# Side-chain swaps in a minibinder against a Pontibacter DUF3823 protein

The target is a DUF3823 domain-containing protein from Pontibacter.

Target sequence: MLKYSLACLLMLLAFTSCRKEPNYPIEPEIEFKRIEKFTHEPNGIKTDTLTFVIGYKDGDGNLGLRPYDSRAGATDPDSQAPFNFGSPFYNNFHLKFYEQVRQPDGSLTFEPFRGGFELQQRFPRISTDERVEPLEGEIRFKYVITALEVDPGTVLRFEAFIYDRQLPVPNKSNVVVSEPVTLLVE

Starting binder sequence: SAIKELIEEIKEFLREVAPDDEDELAVAFKELEEAGEEKGGVLNAIEQALFVILKLRQLLKGFLADKIPDEEVEEIILAWAQKAVEAGKKEQQ

Predicted starting complex, target first:
């Protein structure tokens, strides 16, 4: 009886000792979690405030950029090449807009919105405490669109990616596609 | 054109917001001009004018974020969007 119990315990310990750490990628990996929509009517103009929620995994812990410092003589690496203004890496969040369009045959397709509109923004460093940056979490981005810009009932879908701070060339994440959202309706 | 006039008004606004940021403004002005360029007939004039406003929103939330309080940005954009609709209507005439 004790011989079998000890063998079972050793087998259990062996299984636990062979457990591998989760494999977080060197390149950031993202998921389009959801779009939160708040439809309201400030100043009598129907308006959607959209919040894009992006889940991330990053084995390097190097996501985000401090706000750009445009002052002469700034020394923040987040404001120097390759993260300088005008660089393709200046903004670390990229979101392409697609609009649902009815084709002549009656099918529905997603086409580039307004000839290929793309939202680009900086998101801040995930942690201001340099001791710890979470290897996974969520990043949230707000965007406001109104009835001056699109008709109520317009359906959009989005494709997103991010950059990390890897030097000399920042890593690009995978590209993710959102669920569609219908604008300016409840 | 009415859309080019809209862009010049926006440039004057940006010069007042960021008077010491000449190099960044030059890049921003080029981006606004490119946004105002015709997209091969994909956009009508009102849509084209509003595309310029979408670019302006990105600039205000981007390198100008420390110049304009975040809570003021959408009110500013709404005012410019109304002007853009008027400019697009003029361009169609």
């Amino acid at each position: 009886m004790l011989k079998y119990s000890l063998a079972c315990l050793l087998m259990l310990l062996a299984f636990t000792s062979c457990r591998k750490e989760p494999n977080y990628p060197i390149e950031p990996e993202i998921e389009f979690k959801r779009i939160e929509k708040f439809t309201h009517e400030p100043n009598g103009i129907k308006t959607d405030t959209l919040t894009f929620v992006i889940g991330y995994k990053d084995g390097d812990g190097n996501l985000g950029l401090r706000p750009y410092d445009s002052r002469a003589g700034a020394t923040d690496p987040d404001s120097q090449a390759p993260f300088n203004f005008g660089s393709p890496f200046y903004n670390n969040f990229h979101l392409k807009f697609y609009e649902q369009v009815r084709q002549p045959d009656g099918s529905l397709t997603f086409e580039p919105f307004r000839g290929g509109f793309e939202l680009q923004q900086r998101f801040p460093r995930i942690s201001t405490d340099e001791r710890v940056e979470p290897l996974e979490g969520e990043i949230r981005f707000k965007y406001v669109i109104t009835a001056l810009e699109v008709d109520p009932g317009t359906v959009l879908r989005f494709e997103a990616f991010i950059y990390d701070r890897q030097l000399p060339v920042p890593n690009k994440s995978n590209v993710v596609v959102s669920e569609p959202v219908t604008l300016l309706v409840e | 054109s009415a859309i080019k006039e809209l862009i010049e008004e926006i440039k004057e606004f940006l010069r007042e917001v960021a008077p010491d940021d000449e190099d960044e403004l030059a890049v921003a002005f080029k981006e606004l001009e490119e946004a105002g360029e015709e997209k091969g007939g994909v956009l009508n004039a009102i849509e084209q004018a509003l595309f310029v406003i979408l670019k302006l929103r990105q600039l205000l939330k981007g390198f100008l974020a420390d110049k304009i309080p975040d809570e003021e940005v959408e009110e500013i954009i709404l005012a410019w969007a109304q002007k853009a609709v008027e400019a697009g209507k003029k361009e169609q005439q």

All structures and effects described here come from computation, and none has been measured experimentally.

## Binder helices 2 and 3 and the Phe63 loop

The first design combines Leu54Glu and Lys55Phe in binder helix 3 and is predicted to be deleterious relative to the start. Leu54 originally rests against target Phe117, which Lys55 only grazes. The variant cannot be placed reliably on the target, so its contacts are unknown. A carboxylate is probably a poor substitute for leucine beside an aromatic ring, but the effects of the two swaps cannot be separated.

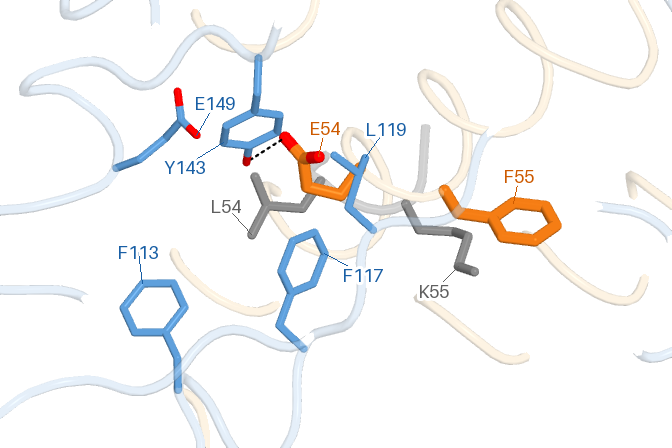
Leu54Glu and Lys55Phe near target Phe113, Phe117 and Leu119, with old side chains in gray, new ones in orange and target residues in blue. Only one of the repeated predictions is pictured each time, with dashes for its possible hydrogen bonds; the description keeps to bonds found in a majority of the models.

Glu24His, in helix 2 of the starting binder, is predicted to be strongly deleterious. Glu24 lies against target Phe85, whereas the histidine variant has no dependable binding pose. The position may prefer an acid or lack room for a ring, although no new contacts are available to tell.

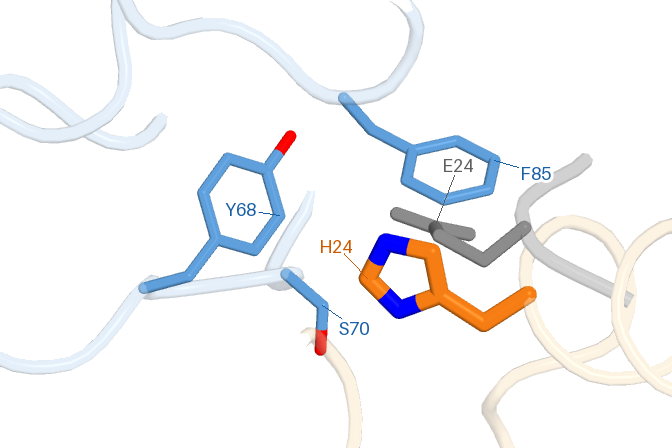
Glu24His with target Tyr68, Ser70 and Phe85.

Pairing Gln58Tyr in helix 3 with Phe63Val in the following loop is predicted to be strongly deleterious. Gln58 contacts target Phe117 and Leu119 and hydrogen bonds to the backbone of target Glu118. Phe63 sits against target Phe85, while its backbone bonds to target Tyr90. The variant's placement is uncertain, and the loss of either the glutamine amide or the phenylalanine ring could be responsible. The starting binder remains the best design so far.

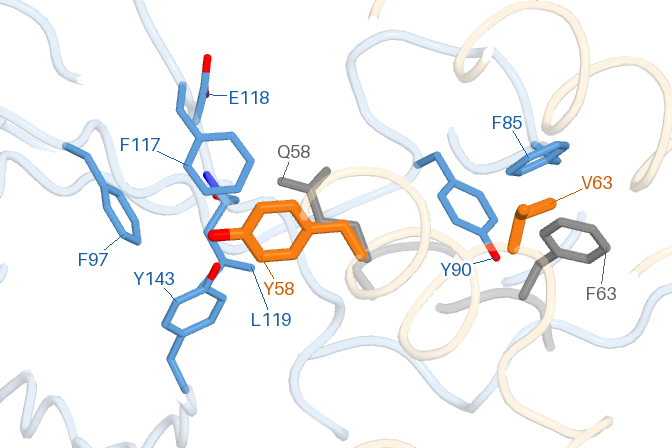
Gln58Tyr and Phe63Val laid onto the earlier design's pose, with target Phe85, Tyr90, Phe117, Glu118 and Leu119.

## Binder helices 2 and 4

A design carrying Glu24Asp in helix 2 and Gln82Lys in helix 4 is predicted to be beneficial. Asp24 keeps the contact with target Phe85 and adds a hydrogen bond to target Tyr68, and binder Ala28 and Leu59 now also meet target Phe85. Residue 82 only brushes target Ile45 and Leu148, before and after. The shorter acid may let helix 2 settle closer to the target, though neither swap is tested alone. Both are carried forward.

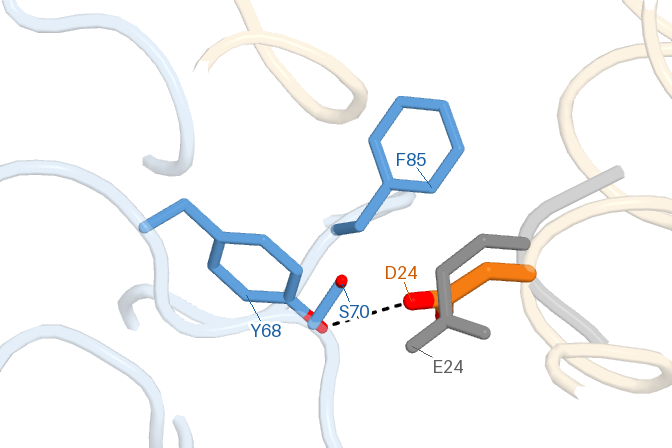
Glu24Asp with target Tyr68, Ser70 and Phe85.

Adding Ala81Leu in helix 4 is predicted to be beneficial. Alanine scarcely reaches target Leu148, whereas leucine lies against target Glu149. The larger aliphatic side chain probably fills space between the helix and this target loop, where even a glutamate offers methylene groups for packing. Leu81 joins Asp24 and Lys82 in the best design so far.

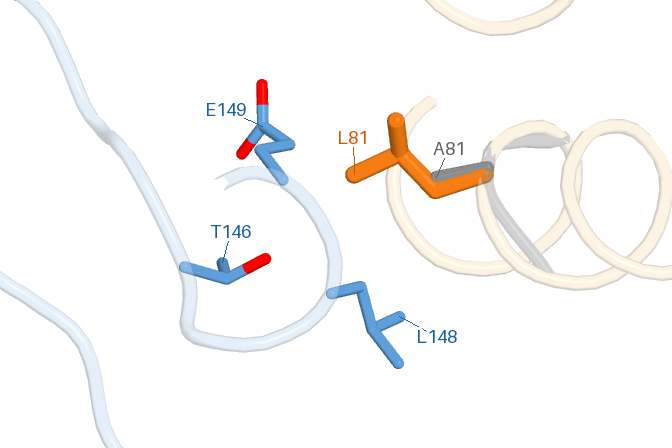
Ala81Leu with target Thr146, Leu148 and Glu149.

## Binder helix 3 and the Asp21 loop

The helix 3 swap Glu47Asp is predicted to be neutral. Both acids contact target Arg114 and form a salt bridge with it, suggesting that this pairing tolerates either length. Elsewhere, binder Lys39 gains a hydrogen bond to the backbone of target Gly115, while binder Arg57 loses its hydrogen bond to target Tyr143 and its salt bridge with target Glu149. These changes may offset each other, and Glu47 is retained.

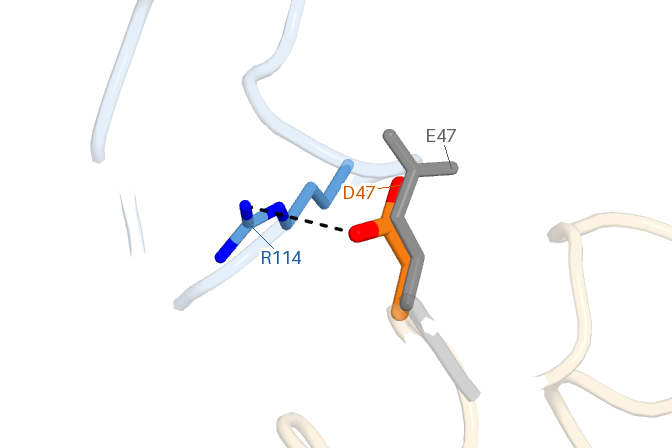
Glu47Asp with target Arg114.

Asp21Ile, in a binder loop, is predicted to be strongly deleterious. In the best design so far, Asp21 makes only marginal contact with target Ser70, and the isoleucine variant yields no trustworthy pose. So small a contact does not explain the effect. One possibility is that a branched hydrophobic residue disturbs a loop suited to aspartate. The swap is dropped.

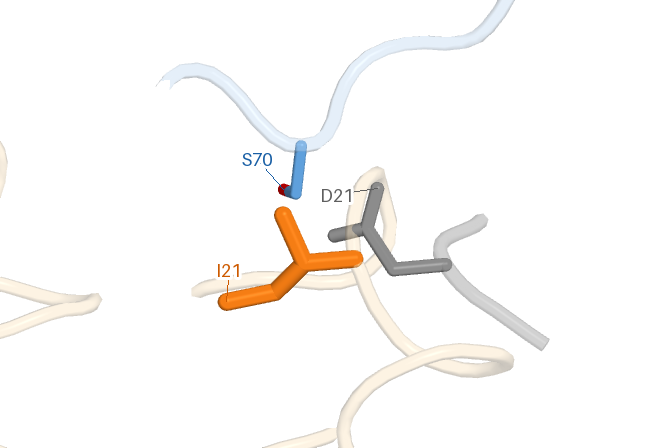
Asp21Ile with target Ser70.

In helix 3, Gln58Ala is predicted to be strongly deleterious. Gln58 hydrogen bonds to the backbone of Glu118 in a target strand, while alanine cannot form that bond and only skims target Gln120. A new contact between binder Asp21 and target Ser70 does not compensate. The strand appears to favor an amide that can reach its backbone, which would also fit the earlier design containing Gln58Tyr. Gln58 stays.

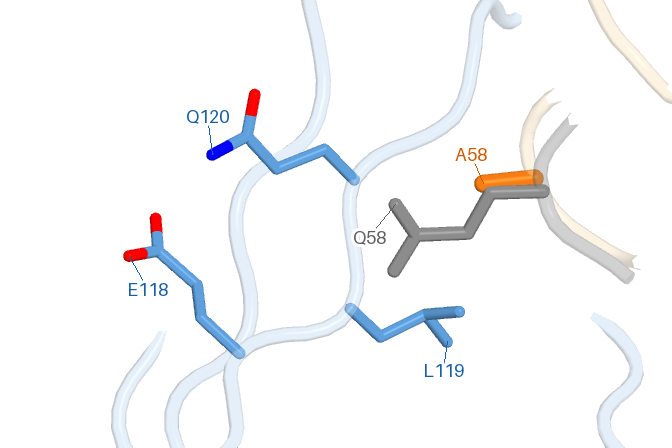
Gln58Ala with target Glu118, Leu119 and Gln120.

The design with Arg57Glu, also in helix 3, is predicted to be strongly deleterious. Arg57 lies along target Tyr143, hydrogen bonds to it and to the backbone of target Val144, and forms a salt bridge with target Glu149. Glu57 holds no persistent contact with the target. It is shorter, lacks arginine's hydrogen bond donors and is probably repelled by target Glu149. The arginine is kept.

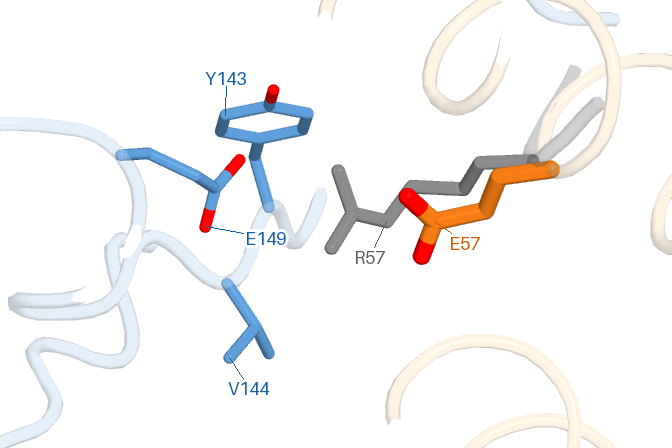
Arg57Glu with target Tyr143, Val144 and Glu149.

Phe51Lys, in the same helix, is predicted to be neutral. The phenylalanine contacts target Phe117, whereas lysine only fringes target Arg114, Gly115 and Gly116. Since giving up the aromatic contact has no evident cost, the ring seems to contribute little on balance. The best design so far is unchanged.

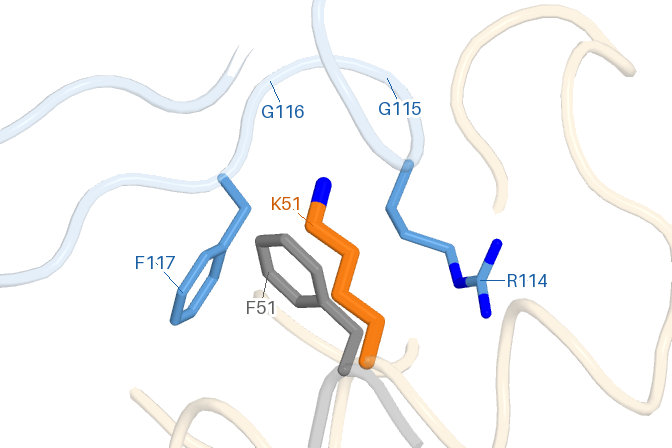
Phe51Lys with target Arg114, Gly115, Gly116 and Phe117.

## The face of binder helix 4 and position 28

Together, Glu74Asp and Leu81Pro in helix 4 are predicted to be strongly deleterious. Glu74 rests on target Val144, but Asp74 has no lasting target contact. Residue 81 trades target Glu149 for target Leu148, and binder Leu78 loses its contact with target Ile45. Binder Leu50 gains a contact with target Glu149, and the backbone of binder Gly62 bonds to target Tyr90, without making up the difference. Proline may distort the helix and aspartate may be too short, but their shares are unresolved. Neither is kept.

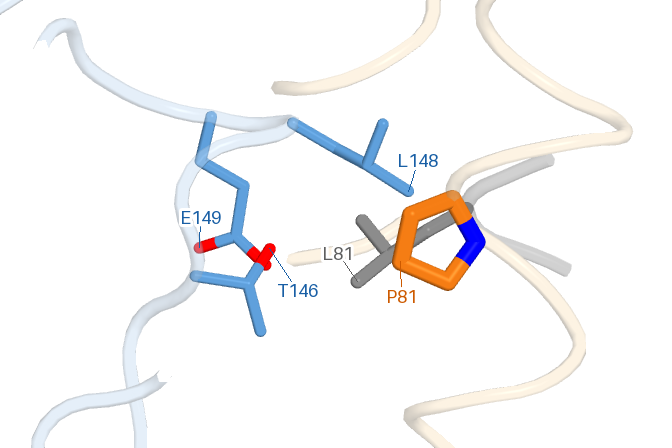
Leu81Pro with target Thr146, Leu148 and Glu149.

Further along helix 4, Val85Tyr is predicted to be deleterious. Valine lightly touches target Leu148, and tyrosine finds no stable partner on the target despite its size. The contacts say little about the cause, although the ring may fit poorly at this edge of the interface. Val85 remains.

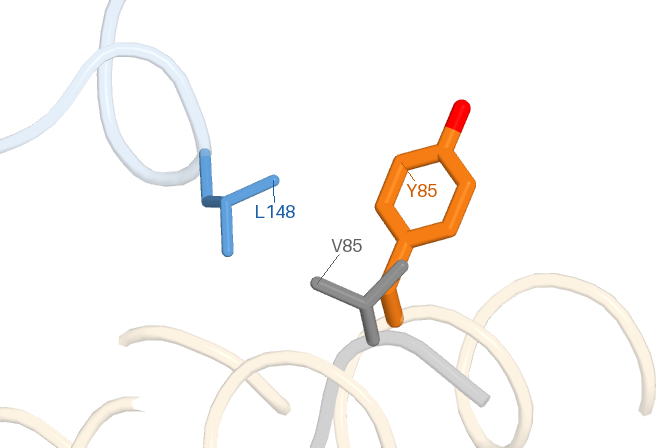
Val85Tyr with target Leu148.

The combination of Ala28Gln in helix 2 and Glu74Gln in helix 4 is predicted to be deleterious. Each position keeps its target partner, Phe85 and Val144 respectively. However, binder Asp24 and Leu59 lose contact with target Phe85, and binder Arg57 loses its hydrogen bond to target Tyr143. A larger residue 28 may crowd its neighbors away from the phenylalanine, but removing the charge at position 74 could also matter. Both swaps are discarded.

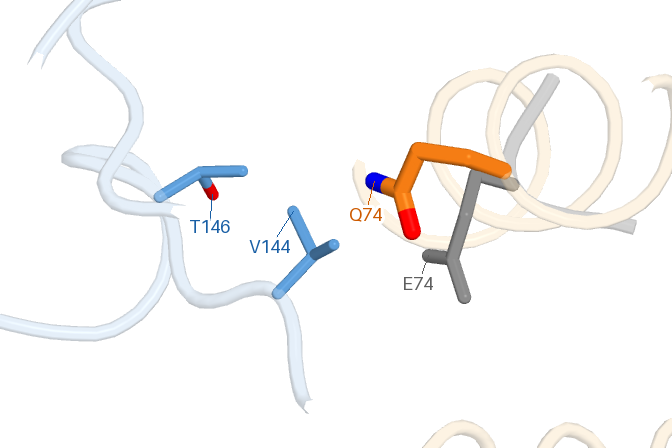
Glu74Gln with target Val144 and Thr146.

## Positions 51 and 57 of binder helix 3

A design with Phe51Ile and Arg57Met is predicted to be deleterious. Ile51 preserves the contact with target Phe117 and adds one with target Arg114. Met57 still lies against target Tyr143 but forms neither the hydrogen bonds nor the salt bridge of arginine. Those polar losses are a plausible cause, though this design does not isolate them, and it is not carried forward.

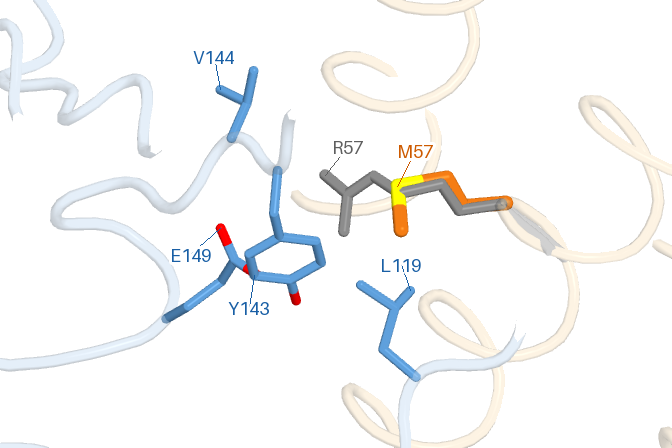
Arg57Met with target Leu119, Tyr143, Val144 and Glu149.

On its own, Phe51Val is predicted to be beneficial. Where phenylalanine meets target Phe117, valine packs against target Arg114. As with the neutral lysine swap, the ring appears dispensable, and a compact nonpolar side chain may fit beside this target loop better than either longer residue. Val51 becomes part of the best design so far.

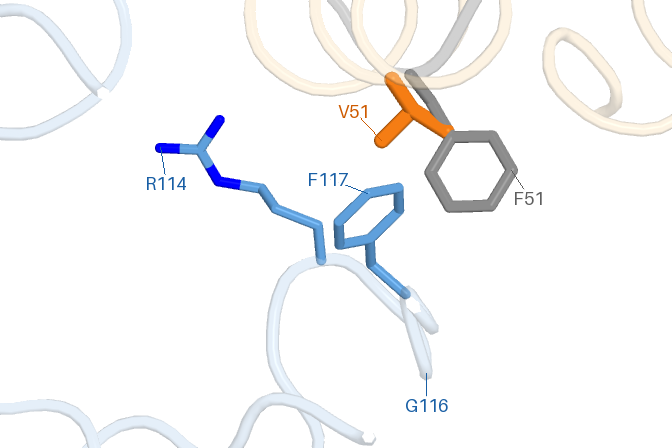
Phe51Val with target Arg114, Gly116 and Phe117.

Arg57Met, made alone in the Val51 design, is predicted to be strongly deleterious. Methionine again keeps the packing with target Tyr143 while losing the polar bonds to target Tyr143, Val144 and Glu149. Binder Asp24 also loses its hydrogen bond to target Tyr68. Taken with Arg57Glu, this suggests that packing is insufficient here without arginine's positive charge and hydrogen bond donors. Arg57 is retained.

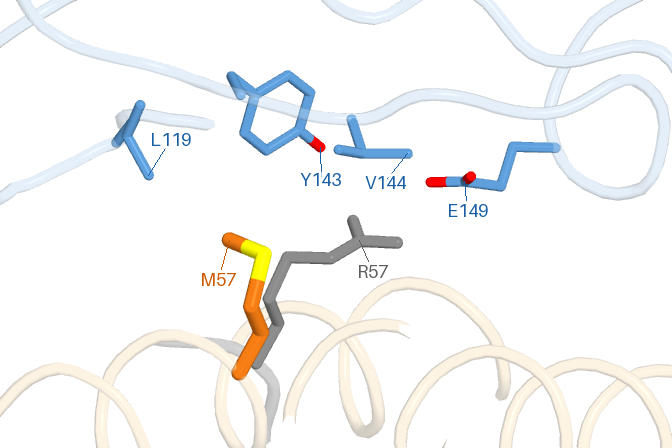
Arg57Met beside target Leu119, Tyr143, Val144 and Glu149.

## The interface as a whole

The best design overall carries Glu24Asp, Phe51Val, Ala81Leu and Gln82Lys. Collectively these swaps are predicted to be strongly beneficial relative to the start, and the interface is modelled with confidence.

Final binder sequence: SAIKELIEEIKEFLREVAPDDEDDLAVAFKELEEAGEEKGGVLNAIEQALVVILKLRQLLKGFLADKIPDEEVEEIILAWLKKAVEAGKKEQQ

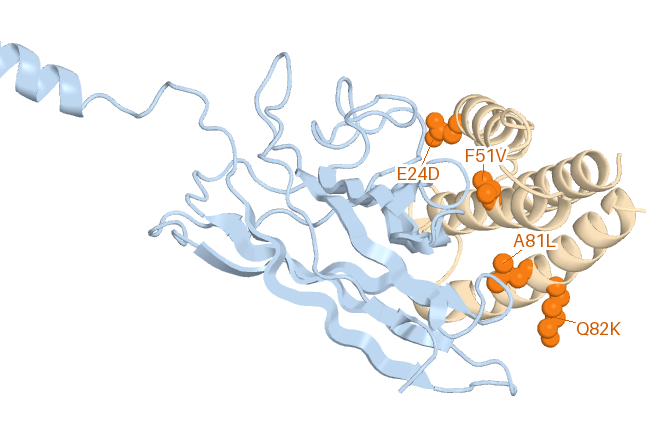
The final complex, with the target in pale blue, the binder in pale orange and the side chains that differ from the start as orange spheres.

The predictions favor a binder that reaches the target's strands with long polar side chains from helix 3. Position 57 calls for arginine, which engages target Tyr143, the Val144 backbone and Glu149 at once. Position 58 favors glutamine, which contacts target Phe117 and Leu119 and bonds to the strand backbone, at Gln120 in the final model and Glu118 in earlier ones.

Around these anchors, the predictions favor mostly nonpolar packing. Target Phe85 is surrounded by binder Val27, Ala28, Leu59 and Phe63, along with the short acid Asp24, which also bonds to target Tyr68. Binder Leu54 covers target Phe117, while Leu43, Glu47 and a compact Val51 meet target Arg114. On helix 4, Glu74 and Leu78 contact target Val144 and Ile45 respectively, and leucine is preferred to alanine at position 81, beside target Leu148 and Glu149.

Single swaps argue against glutamate or methionine at binder position 57, alanine at 58, histidine at 24, isoleucine at 21 and tyrosine at 85. Paired swaps suggest, less firmly, avoiding an acid at 54, a larger residue at 28, a smaller one at 63 and proline within helix 4.